Student: Which surface of bacterial holo-[acyl-carrier-protein] synthase does this nanobody cover?

The target: MIRGMGIDIIEVKRIRKIMEDYGDRFLKRILTENEINYCMKFSKPELHLAGRFAAKEAYSKAIGTGVGKSYSWKDIEILNNEKGKPYIVHIKESEYSVFKFEVSISHTEEYACAAVSCEETA

The starting nanobody: EVQLVESGGGLVQPGGSLTLSCAASGFTIAIYTMAWYRQAPGKKRELVAGISFLGSTNYMDSVKGRFTISRDNAKNSVYLQMNSLRAEDTAVYYCAASAEGIGVFDYWGQGTLVTVSS

Tutor: It covers a helical patch of hydrophobic and charged residues, plus a neighbouring strand and loop. All structures and binding outcomes here are computed estimates, and none has been measured. Numbering runs sequentially along each chain, not by an antibody scheme.

Student: Does changing the binder's leucine 54 to phenylalanine and alanine 99 to glutamine make the association less stable?

Tutor: No, predicted stability is about the same, so the parent sequence stays. In CDR2, Phe54 keeps leucine's contacts with target Ile10, Ile15 and Phe53, trading Arg14 for Glu57. In CDR3, Gln99 hydrogen-bonds to target Arg29, as alanine's backbone does.

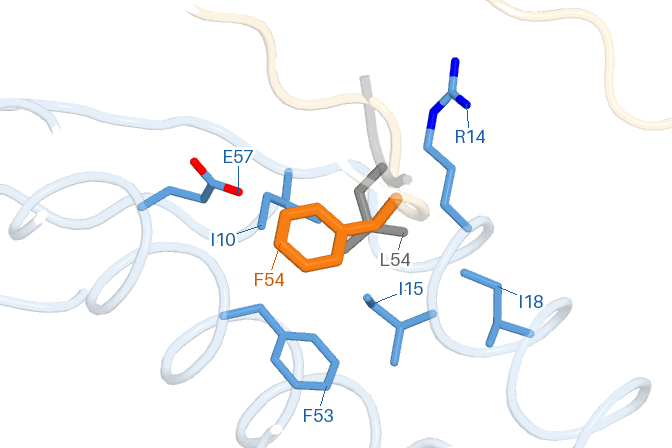
Leucine 54 to phenylalanine near target Ile10, Ile15 and Phe53, with the old side chain gray, the new orange and target residues blue. Dashes in these pictures mark polar contacts in a single prediction; the text goes by what most predictions agree on, which may be fewer bonds.

Student: Does serine 52 to aspartate reduce binding?

Tutor: Yes, it reduces predicted binding. Binder Ser52 hydrogen-bonds to target Glu57, and a larger, negative group may suit that spot poorly. The variant has no reliable pose to confirm this.

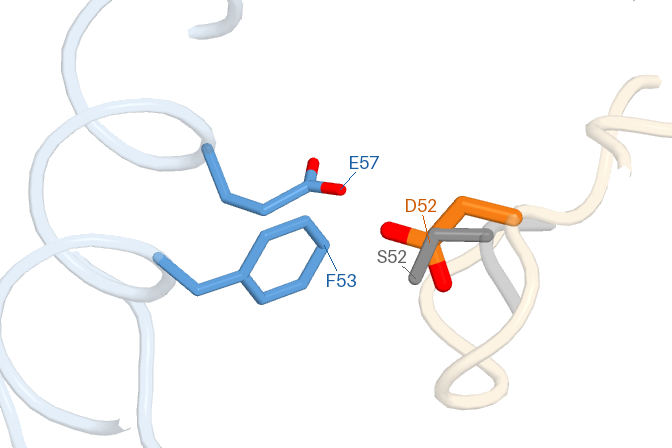
Serine 52 to aspartate, with target Phe53 and Glu57.

Student: What's the verdict on the binder's phenylalanine 53 to tyrosine?

Tutor: Unfavourable, with weaker predicted binding. This CDR2 ring rests against target Ile18, Phe26 and Ile30. Tyrosine's placement is uncertain, but burying a hydroxyl among those oily residues is probably costly.

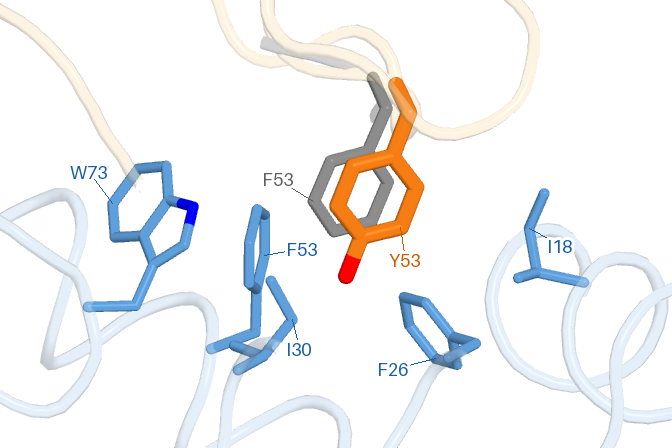
Phenylalanine 53 to tyrosine, with target Ile18, Phe26 and Ile30.

Student: Does phenylalanine 53 to tyrosine with serine 56 to asparagine leave affinity intact?

Tutor: No, predicted affinity drops, and the pose is unreliable. In the parent sequence, CDR2's Ser56 hydrogen-bonds to target Asp8 and Lys61. Tyrosine alone already hurts, so asparagine need not be to blame.

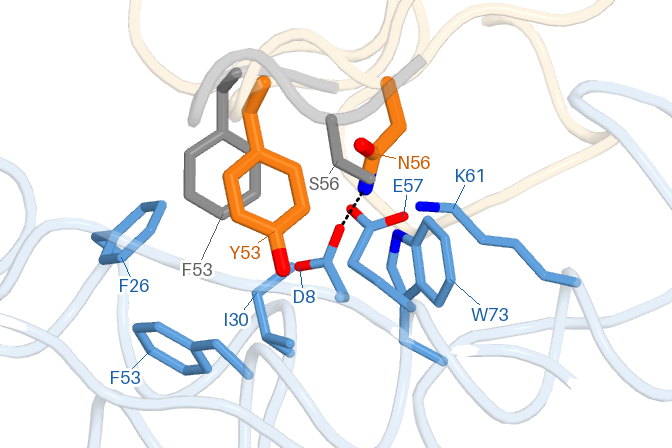
Phenylalanine 53 to tyrosine and serine 56 to asparagine, with target Asp8, Phe26 and Lys61.

Student: Does tyrosine 32 to valine give the target a stronger partner than the parent sequence?

Tutor: No, a weaker one is predicted. Tyr32 in CDR1 only grazes target Arg29, and valine makes no consistent contact, so the contacts don't explain the loss.

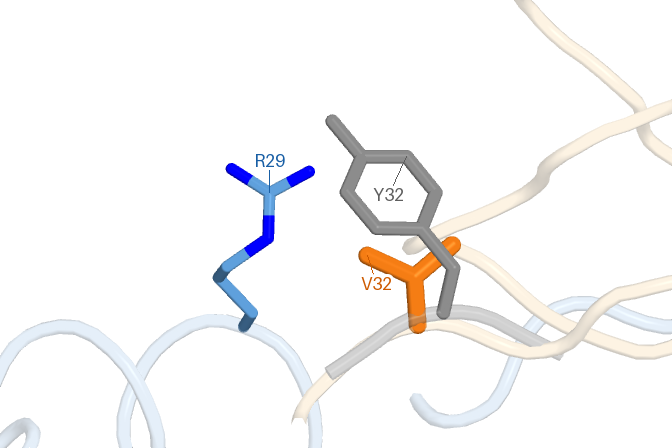
Tyrosine 32 to valine, with target Arg29.

Student: Tell me whether phenylalanine 53 to asparagine affects how the nanobody binds.

Tutor: It seems to: predicted binding weakens sharply, with no dependable pose. A polar amide presumably cannot replace the ring against the target's hydrophobic patch.

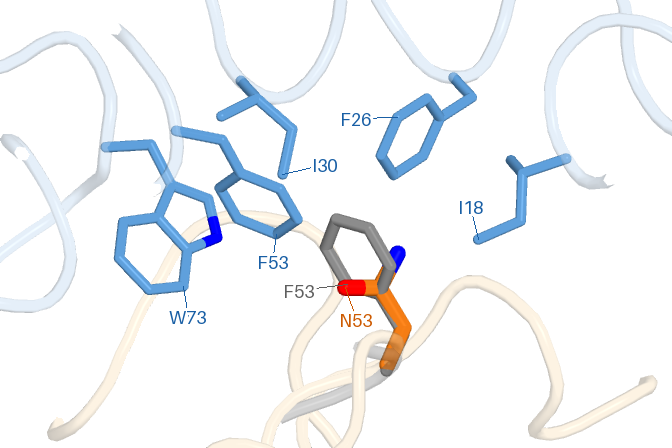
Phenylalanine 53 to asparagine, with target Ile18, Phe26 and Ile30.

Student: Do threonine 28 to aspartate and glutamate 100 to glycine destabilize the association?

Tutor: No, modelled stability is similar. Binder position 28, in CDR1, switches from packing against target Tyr22 to hydrogen-bonding with it. In CDR3, position 100 trades a backbone bond with target Trp73 for one with Ser72. Neither change is kept.

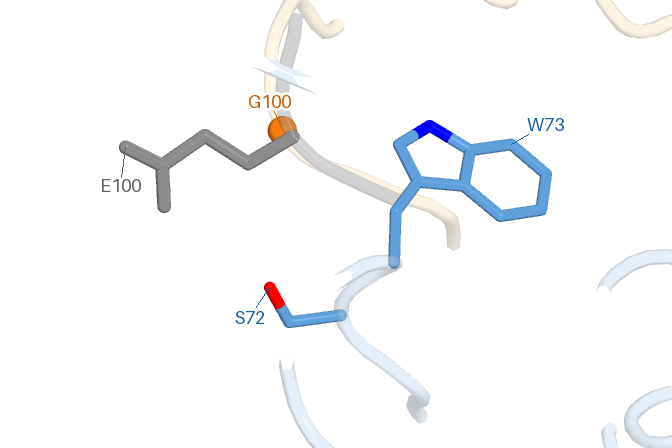
Glutamate 100 to glycine, with target Ser72 and Trp73.

Student: Does glycine 101 to valine reduce binding?

Tutor: Yes, predicted binding falls. Binder Gly101 only brushes target Tyr71, Ser72 and Trp73, and the variant cannot be placed confidently. Perhaps CDR3 needs glycine's small size or backbone freedom here.

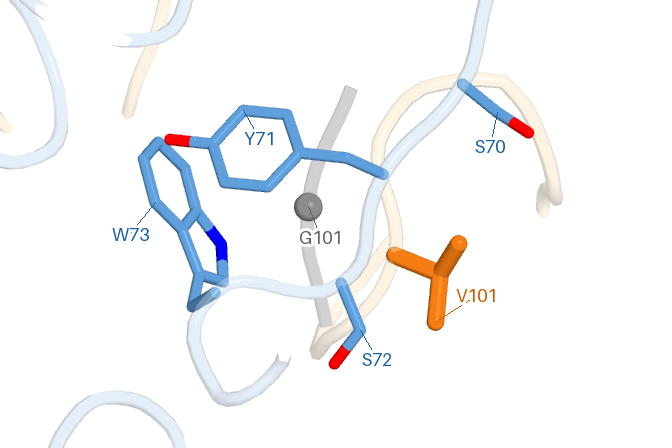
Glycine 101 to valine, with target Tyr71, Ser72 and Trp73.

Student: What's the verdict on the binder's phenylalanine 53 to aspartate with serine 56 to aspartate?

Tutor: Very unfavourable, with far weaker predicted binding and no trustworthy pose. One carboxylate would face the hydrophobic patch, the other target Asp8 and Glu57. Either could hurt.

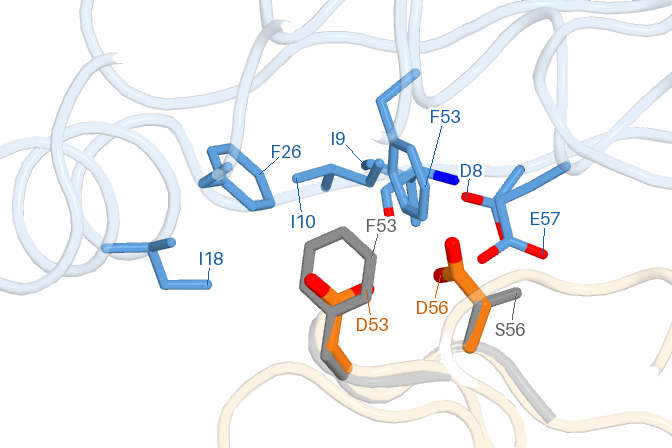
Phenylalanine 53 and serine 56 to aspartate, laid onto the parent sequence's pose, with target Asp8, Phe26 and Glu57.

Student: Do the binder changes phenylalanine 53 to proline and valine 104 to proline leave affinity intact?

Tutor: No, predicted affinity actually increases, and this becomes the parent sequence. Pro53, still nonpolar, keeps only the contact with target Phe26, which binder Leu54 now also reaches. Position 104 in CDR3 skims target Ser70 and Ser72 before and after. Proline may stiffen either loop, but the credit cannot be divided.

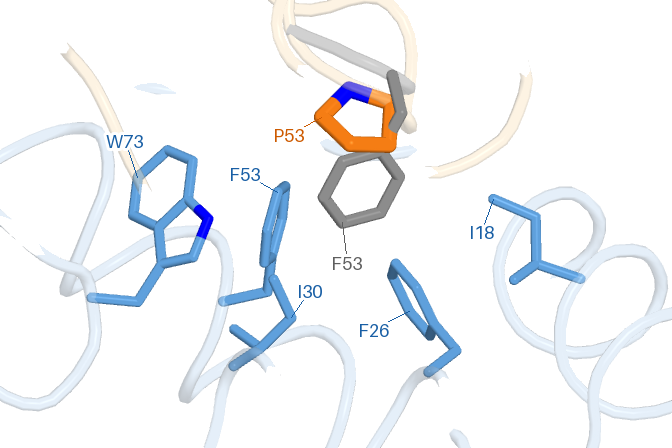
Phenylalanine 53 to proline, with target Ile18, Phe26 and Ile30.

Student: Do serine 52 to histidine and isoleucine 102 to alanine make a stronger partner?

Tutor: No, a far weaker one is predicted. His52 keeps the bond to target Glu57 and adds packing on Val67 and Trp73, but the pose shifts. Ala102 in CDR3 loses isoleucine's packing against target Thr65 and Trp73, and its backbone bond moves from Tyr71 to Gly68. Added bulk at 52 or lost bulk at 102 could be responsible.

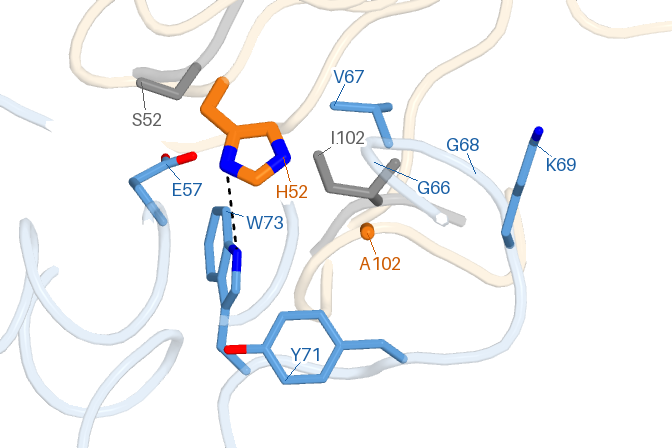
Serine 52 to histidine and isoleucine 102 to alanine, with target Glu57, Gly68 and Trp73.

Student: Tell me whether alanine 99 to aspartate with isoleucine 102 to glycine affects binding.

Tutor: It seems to: predicted binding weakens. Asp99 engages target Arg29 more closely, but Gly102 offers only backbone bonds, to target Lys69 and Tyr71. Binder Glu100 also loses its backbone pairing with target Trp73. The lost packing and pairing may outweigh the gains.

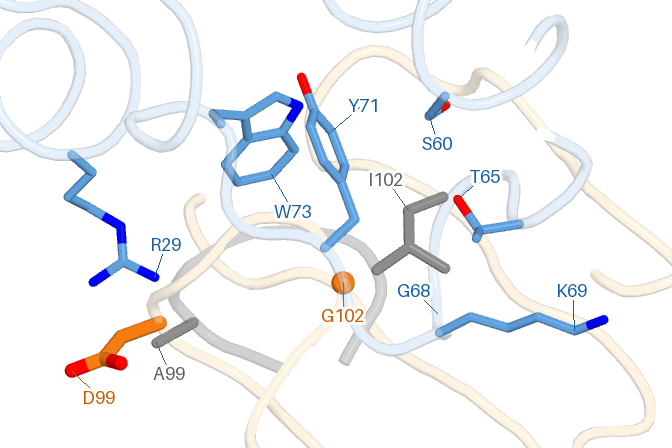
Alanine 99 to aspartate and isoleucine 102 to glycine, with target Arg29, Lys69 and Tyr71.

Student: Do tyrosine 32 to glycine and serine 56 to asparagine make the association less stable?

Tutor: No, computed stability is about the same. Asn56 keeps the bond to target Asp8 and adds Glu57 and Lys61, while Gly32 still grazes Arg29. Binder Pro53 loses target Phe26, possibly offsetting those bonds. The parent sequence stays.

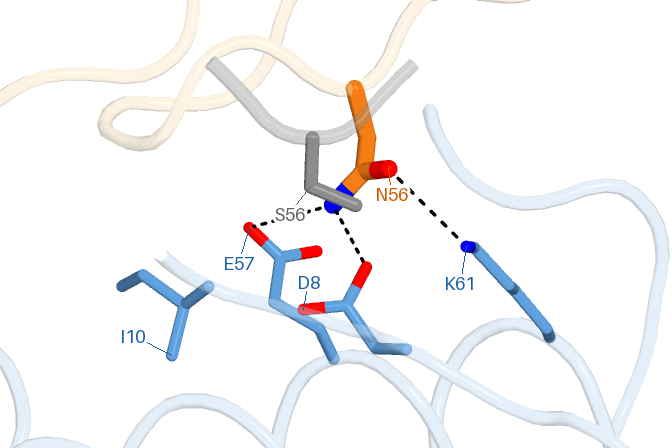
Serine 56 to asparagine, with target Asp8, Glu57 and Lys61.

Student: Does isoleucine 102 to tryptophan reduce binding?

Tutor: No, it increases predicted binding and is carried forward. Trp102 keeps the backbone pairing with target Tyr71 and lies against Ser60, Thr65 and Tyr71. It also hydrogen-bonds to target Glu57, while binder Ser52 lets that bond go. A broad ring with an NH donor seems to suit this partly polar site.

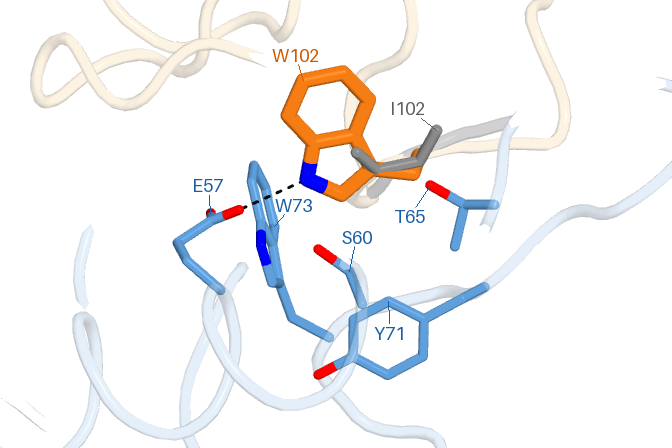
Isoleucine 102 to tryptophan, with target Glu57, Ser60, Thr65 and Tyr71.

Student: What's the verdict on isoleucine 31 to methionine with threonine 33 to leucine?

Tutor: Favourable: predicted binding improves, and both CDR1 changes join the parent sequence. Met31 retains target Tyr22, Phe26 and Arg29 and adds Arg25. Leu33 sits against target Trp73, which threonine hardly reaches. Longer nonpolar side chains probably fill the interface better, though neither is tried alone.

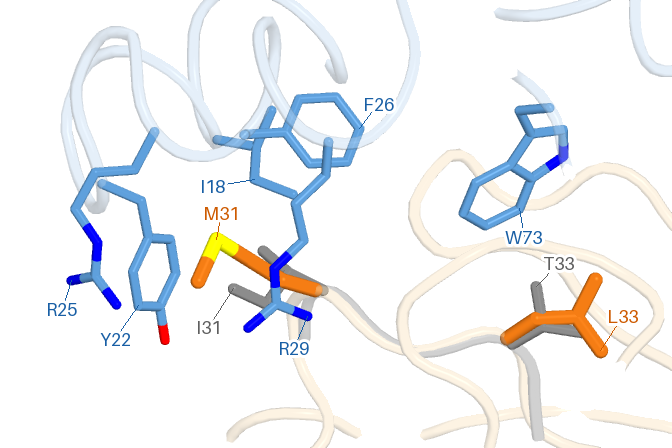
Isoleucine 31 to methionine and threonine 33 to leucine, with target Tyr22, Arg25 and Trp73.

Student: Does tryptophan 102 to isoleucine now leave affinity intact?

Tutor: No, predicted affinity drops, so tryptophan stays. Isoleucine keeps the backbone pairing with target Tyr71 but loses the ring's packing and its hydrogen bonds, now to both Glu57 and Ser60.

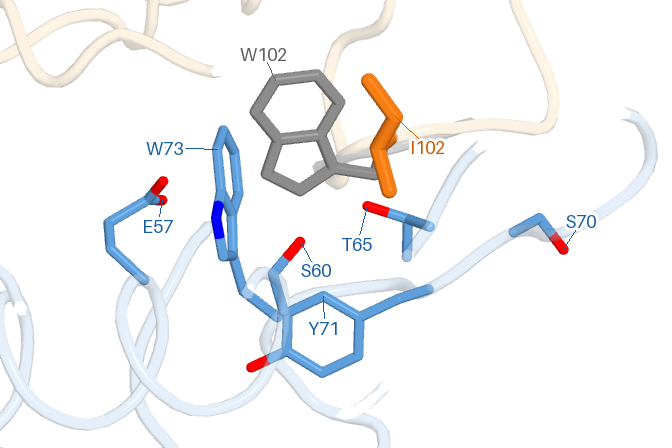
Tryptophan 102 to isoleucine, with target Glu57, Ser60 and Tyr71.

Student: Which design is best across these rounds?

Tutor: The one carrying Met31, Leu33, Pro53, Trp102 and Pro104. It is predicted to bind far better than the start, with a confidently modelled interface.

Its sequence: EVQLVESGGGLVQPGGSLTLSCAASGFTIAMYLMAWYRQAPGKKRELVAGISPLGSTNYMDSVKGRFTISRDNAKNSVYLQMNSLRAEDTAVYYCAASAEGWGPFDYWGQGTLVTVSS

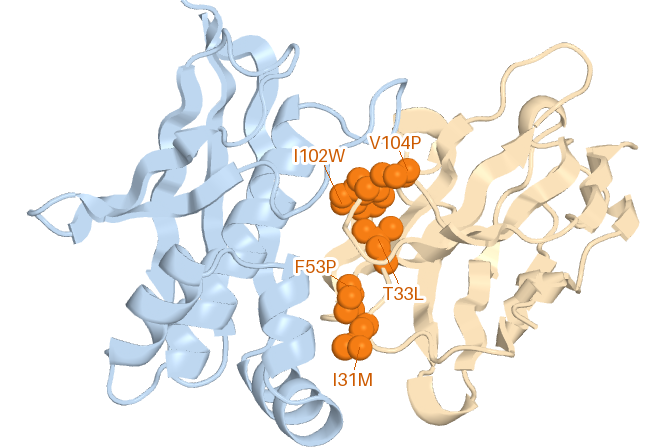
The final complex, target pale blue and binder pale orange, with side chains that differ from the start as orange spheres.

Student: What does this target want from a binder?

Tutor: The predictions favour tryptophan at binder position 102, combining packing with hydrogen bonds, and a CDR3 backbone paired with target Tyr71 and Trp73. They favour nonpolar side chains at binder positions 31, 33, 53 and 54, covering target Ile10, Ile15, Tyr22, Phe26 and Trp73, and a neutral hydrogen-bonding residue at 56, facing target Asp8. In the binder, they argue against polar groups at 53, aspartate at 52, valine at 32 or 101, and shrinking 102.